Designing a minibinder against interleukin-5

The target is interleukin-5 from Notamacropus eugenii: GIATGNPVSRLVTETLSLITAHRTLLIGNGTLRISIPDPQNHPLCIEEIFQGIETLKNQTAEENVVEKIFQNLSSLKGYITAKEKQCGGERRRVEQFLDYLEEFLRTINIEWNTEWTVES

The starting binder is: MRFLRRLERQVEAAEELAREGRARYMIGSLLYRIAERNGKNFERVIDERVKEYYSELLEEAAERGDPEEGLRVMKEFLRDLRREVEREERRRRR

Modelled complex:
Amino acid sequence: GIATGNPVSRLVTETLSLITAHRTLLIGNGTLRISIPDPQNHPLCIEEIFQGIETLKNQTAEENVVEKIFQNLSSLKGYITAKEKQCGGERRRVEQFLDYLEEFLRTINIEWNTEWTVES
Amino acid sequence: MRFLRRLERQVEAAEELAREGRARYMIGSLLYRIAERNGKNFERVIDERVKEYYSELLEEAAERGDPEEGLRVMKEFLRDLRREVEREERRRRR
């Protein structure tokens, strides 16, 4: 891996920063709806996050930003310990999708506990 | 053992995130993932059947979207695990 030792925290932090810095442009005029995983199955439905990012990419003027978010999430996918499920979900506004994605990213950071020194 | 302290900190961080109201529906999955990731660290301290019992309960809480149940289950697991780790540490000091 990278000599600095913590790619997960770096990827999460970078992605959160991209979402925050570009939030208004990503939301646009607020008419786009994106499927967010069903609340009863949200924790295990990573596939719908990726589908949501593709939908957003097709509808935004900020294609480069969304592509970077997608690439970062793809890199993080290998570090996520989860049983994948295909879930339906309600279509929600982009801002709700971005809120969901931000919370997902924060759970990855906790799962990897990358801010503490650890040995075994 | 140092992974017990790490695990305890992870659960505390998950609980704090839940109290902020920003990831309540994702806490169950997070706790399940934390337990699965750390499972190998505890194989010599806790019976495999006990580990599987808690893993199943955490998975069920995650599927129901019930973060409070997930936290309760995880805290019970930590209590059992702390007891076993302390027993192991006493053996090492002697």
């Amino acid at each position: 891996g990278i000599a600095t030792g913590n790619p997960v925290s770096r990827l999460v932090t970078e992605t959160l920063s991209l979402i925050t810095a570009h939030r208004t442009l990503l939301i646009g005029n607020g008419t786009l709806r994106i499927s967010i995983p069903d609340p009863q199955n949200h924790p295990l439905c990573i596939e719908e996050i990726f589908q949501g990012i593709e939908t957003l990419k097709n509808q935004t003027a900020e294609e480069n930003v969304v592509e970077k978010i997608f690439q970062n999430l793809s890199s993080l996918k290998g570090y996520i310990t989860a049983k994948e499920k295909q879930c339906g979900g309600e279509r929600r506004r982009v801002e709700q999708f971005l809120d969901y994605l931000e919370e997902f990213l924060r759970t990855i950071n906790i799962e990897w506990n990358t801010e503490w020194t650890v040995e075994s | 053992m140092r992974f017990l302290r790490r695990l305890e900190r992870q659960v505390e961080a998950a609980e704090e995130l839940a109290r902020e109201g920003r990831a309540r529906y994702m806490i169950g999955s997070l706790l399940y993932r934390i337990a699965e990731r750390n499972g190998k660290n505890f194989e010599r301290v806790i019976d495999e059947r006990v580990k599987e019992y808690y893993s199943e309960l955490l998975e069920e809480a995650a599927e129901r979207g019930d973060p409070e149940e997930g936290l309760r289950v995880m805290k019970e697991f930590l209590r059992d695990l702390r007891r076993e780790v302390e027993r192991e540490e006493r053996r090492r000091r002697r």

All structures and binding effects here are model predictions, so experiments might show something different.

The starting binder is the first reference. Its S29 hydrogen-bonds to the backbone of target P43, while its R33 hydrogen-bonds to target T107 and forms a salt bridge with E111. What happens with S29I and R33Y, both in the binder's second helix?

Result: The design ranks far worse, and no reliable binding arrangement emerges. Losing arginine's charge pairing is a plausible cause, though the two changes are not separated.

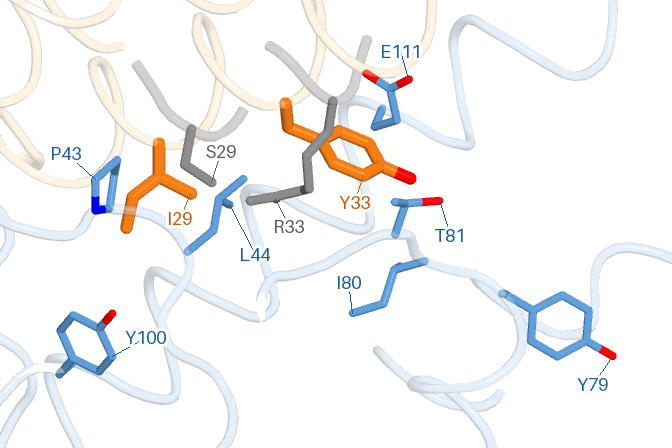
R33Y and S29I near target P43, L44 and E111, with old side chains gray, new ones orange and target residues blue. Dashes in these pictures mark polar contacts in a single prediction; only those that persist from model to model count as bonds in the text.

Binder A13, in the first helix, rests against target I110, and binder Y25, in the second, against target Y100. How do A13R and Y25R fare?

Result: The ranking is about the same, so the reference stays. The binder shifts, with R13 reaching the backbone of target T114 and E115, and R25 that of target P39. Two salt bridges lost from the third helix may offset these hydrogen bonds.

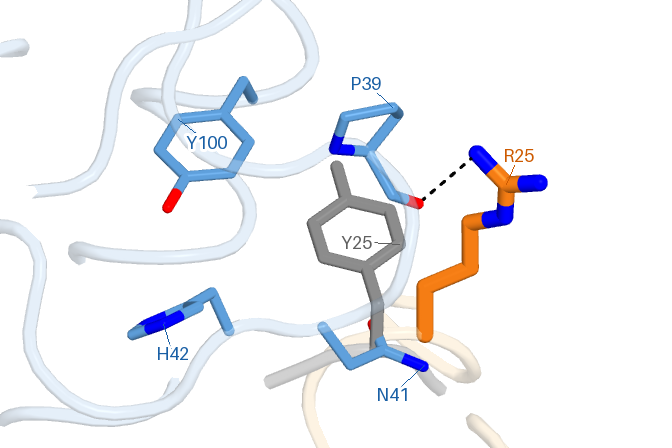
Y25R with target P39, N41, H42 and Y100.

In the first helix, binder Q10 hydrogen-bonds to the backbone of target I110 and E111. What if Q10R is paired with S29A, which removes the hydroxyl beside target P43?

Result: Predicted affinity hardly moves, and neither change is kept. R10 retains the bond to target E111 and meets N113 and W116, while A29 lies against target L44. Gains and losses may cancel.

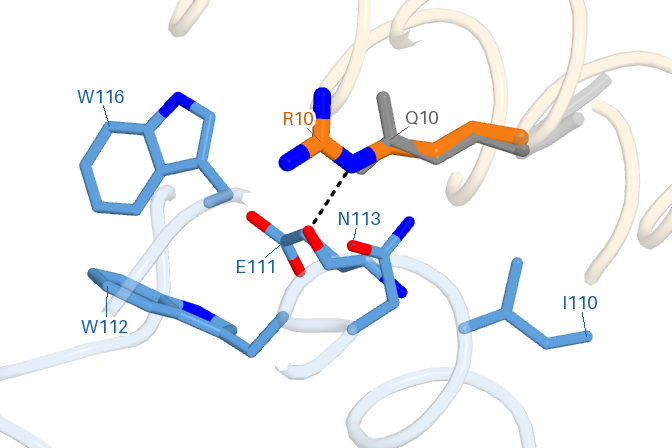
Q10R with target I110, E111, N113 and W116.

What does S29Y do alone, putting an aromatic ring where the binder's serine bonds to target P43?

Result: This design ranks better and becomes the reference. Y29 lies against target H42, and binder M26 gains contact with target P43. Covering more of this target loop probably outweighs the lost hydrogen bond.

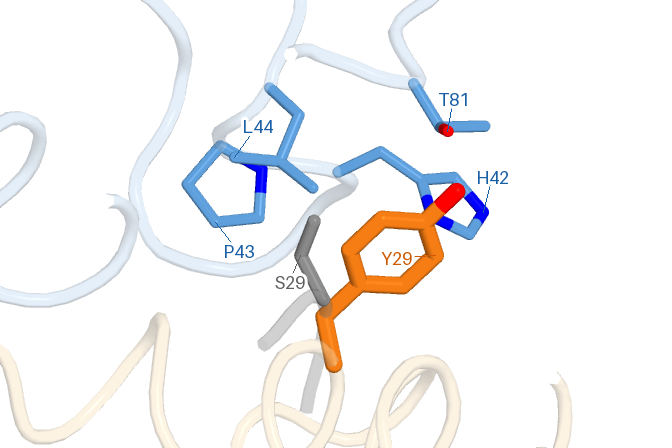
S29Y with target H42, P43, L44 and T81.

Further along the second helix, binder R37 leans on target E111 and W112. Does shortening it with R37S matter?

Result: The design ranks about level with the reference, so R37 stays. Serine makes no lasting contact, but the binder shifts and its R2 and R5 reach the target's C-terminal tail, which may compensate.

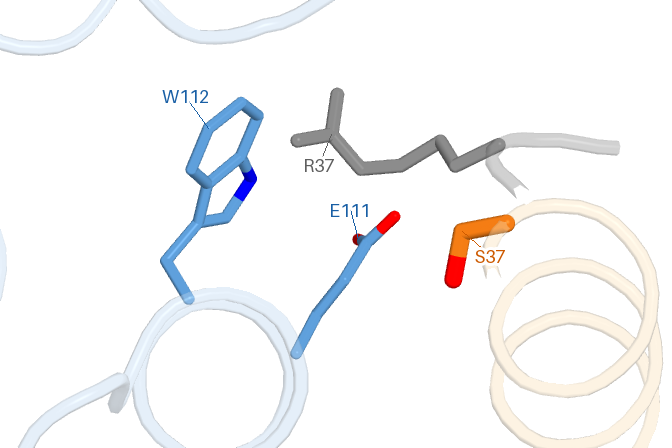
R37S with target E111 and W112.

Binder E63, in the third helix, only grazes target Q40. What comes of reversing its charge with E63R?

Result: Predicted affinity is essentially unchanged, and the reference stands. R63 sits more fully against target Q40 as the binder moves, while binder M26 loses target P43. Charge at this position seems to matter little by itself.

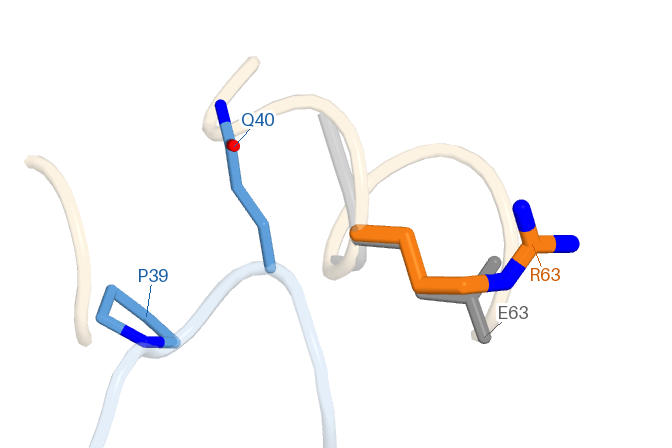
E63R near target P39 and Q40, with the old binder overlaid on the new pose.

In the reference, binder Y25 contacts target P39 and Q40, and binder E63 still skims Q40. What happens when Y25P accompanies E63R?

Result: Predicted affinity is higher, and both changes enter the reference. P25 rests on target P39, R63 only brushes target Q40, and binder Q10 settles against target I110. Since E63R alone makes little difference, proline is the likely contributor, by itself or together with R63. Its rigid ring may suit this spot at the start of the second helix.

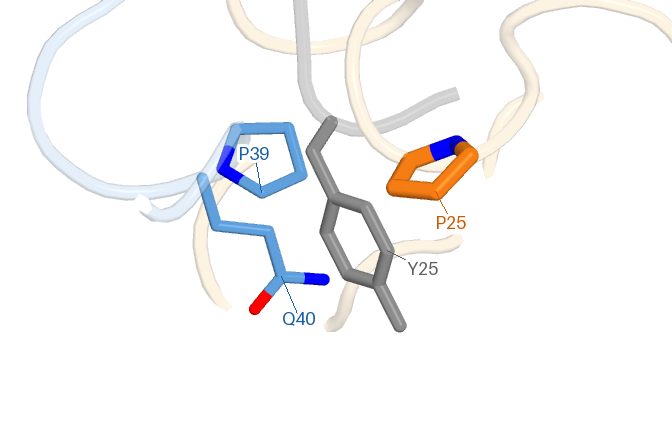
Y25P with target P39 and Q40.

Binder R33 now touches target P43 and pairs with E111, while binder A62, in the third helix, just reaches target Q40. How does the design respond to R33F and A62L?

Result: It ranks far worse and cannot be placed on the target with confidence. Both designs that make position 33 aromatic fare this way, suggesting that target E111 needs its positive partner, although each carries a second change.

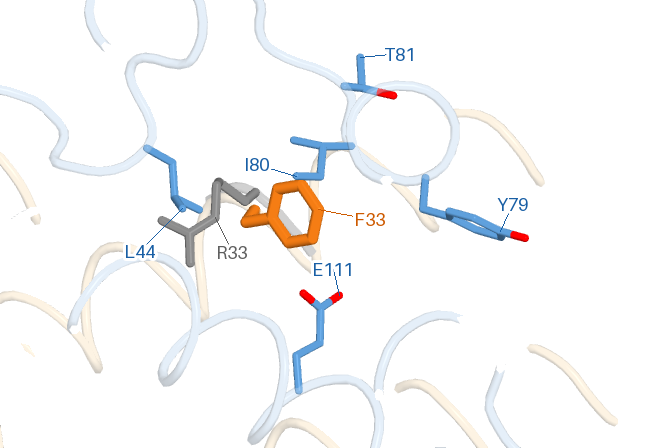
R33F near target L44, T81 and E111, with the old binder overlaid on the new pose.

Binder A23, in the loop between the first two helices, sits against target E103, and binder R37 against target E111 and W112. What do A23R and R37K bring?

Result: Predicted affinity is lower, and both are dropped. K37 keeps those neighbors and forms a salt bridge with target E111, but binder R23 scarcely meets target E103, and binder R22 loses its salt bridge to target E102. A long side chain may fit the loop poorly, though either change could be responsible.

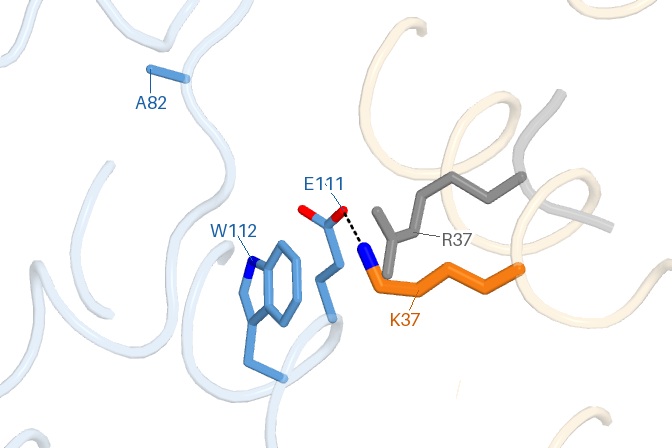
R37K with target A82, E111 and W112.

Binder M26, in the second helix, nestles among target Y100, E103, F104 and T107, whereas binder R6, in the first, has no consistent partner. What is the effect of R6S with M26K?

Result: The pair ranks far worse, leaving no dependable bound structure. The likelier cause is M26K, because burying a charge against aromatic rings is usually costly, but R6S is not ruled out.

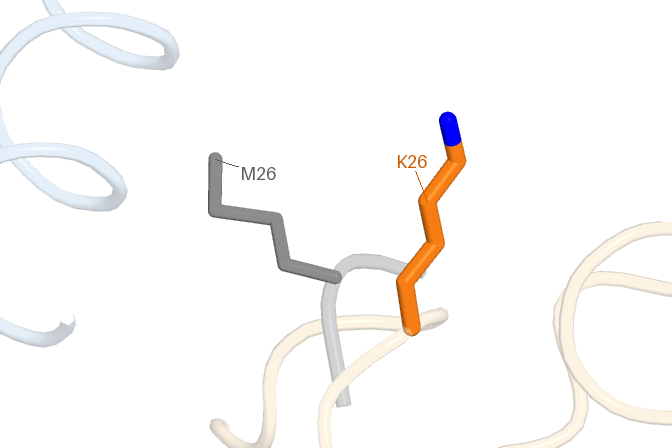
M26K with the old binder overlaid on the new pose and no target residue near enough to draw.

Binder L17, in the first helix, touches target R106, and binder A23 touches target E103. Where do L17I and A23N leave the design?

Result: Predicted affinity is far lower, so the reference holds. I17 contacts target R106 and I110, and the backbone of N23 hydrogen-bonds to target E103. The binder shifts and its R22 again loses target E102, but the contacts do not explain so large a drop.

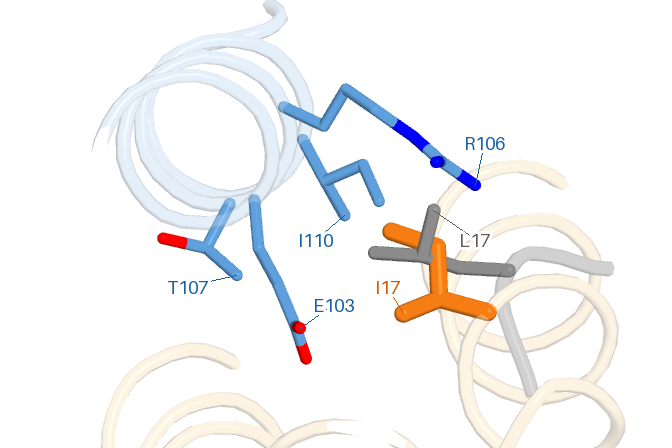
L17I with target E103, R106, T107 and I110.

Binder R2, in the first helix, has no stable contact, and binder M26 occupies its site between target Y100 and T107. How do the conservative changes R2K and M26L compare?

Result: The design ranks worse and is set aside. K2 finds no steady partner, while L26 keeps target Y100, E103 and F104 but trades T107 for P43. Branched leucine may fit less well than flexible methionine, although it is not tested alone.

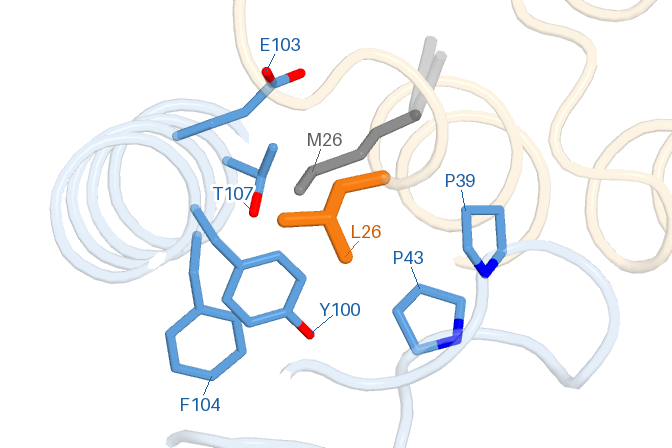
M26L with target P43, Y100, E103, F104 and T107.

Two salt bridges run from the first helix, joining binder R9 to target E115 and binder E20 to target R106. What follows from R9I and E20W?

Result: Predicted affinity is lower, and neither is kept. I9 meets target W116, while W20 has no lasting contact. The new packing probably fails to repay two lost charge pairs.

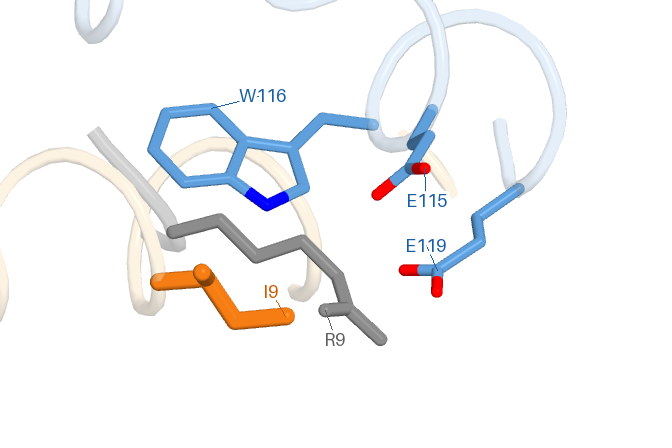
R9I with target E115, W116 and E119.

Binder L17 lies against target R106, and binder Y29 now only brushes target Q40 and P43. What about L17Y with Y29I?

Result: The design ranks better and becomes the reference. Y17 hydrogen-bonds to target E103 and lies along R106 and I110, while I29 fits against target P39 and P43. The binder shifts, bringing its Y32 onto target P43 and L44 but taking its Q10 and A13 off target I110. Either change could supply the gain. Isoleucine's acceptance here also points to R33Y as the trouble in the first design.

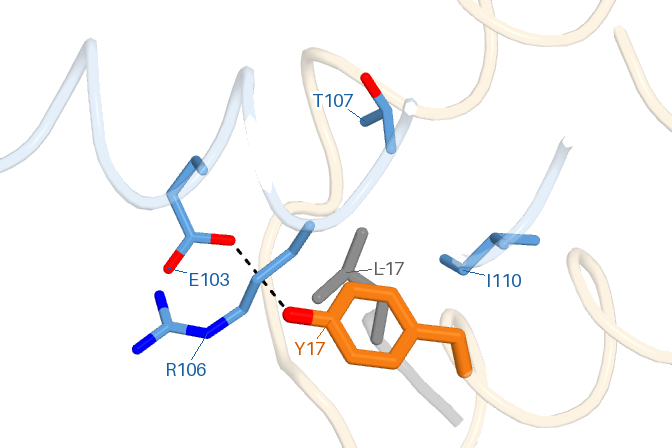
L17Y with target E103, R106, T107 and I110.

This is the best design overall, carrying L17Y, Y25P, S29I and E63R and ranking far better than the start: MRFLRRLERQVEAAEEYAREGRARPMIGILLYRIAERNGKNFERVIDERVKEYYSELLEEAARRGDPEEGLRVMKEFLRDLRREVEREERRRRR

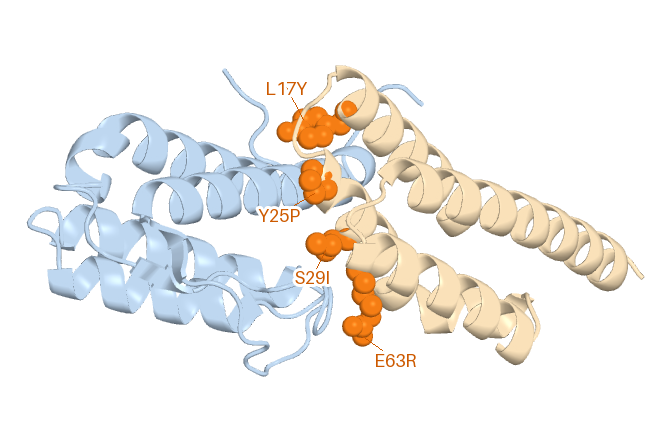
The final complex, with the target pale blue, the binder pale orange and side chains that differ from the start as orange spheres.

Against the target helix running through Y100 to E115, the predictions favor a flexible, nonpolar methionine at binder position 26 and an arginine at 33 to pair with target E111. Binder L30 adds nonpolar contact between them, and tyrosine at 17 offers both a ring for packing and a hydroxyl for target E103. Against the target loop from P39 to L44, they favor proline at binder position 25 and a sizable hydrophobic side chain at 29, supported by binder Y32. Binder positions 37 and 63 appear more tolerant.

What to avoid is less certain, because it is inferred from paired changes. The predictions disfavor aromatic residues at binder position 33, lysine or leucine at 26, larger replacements for alanine at 23, and hydrophobic residues in place of both charges at 9 and 20.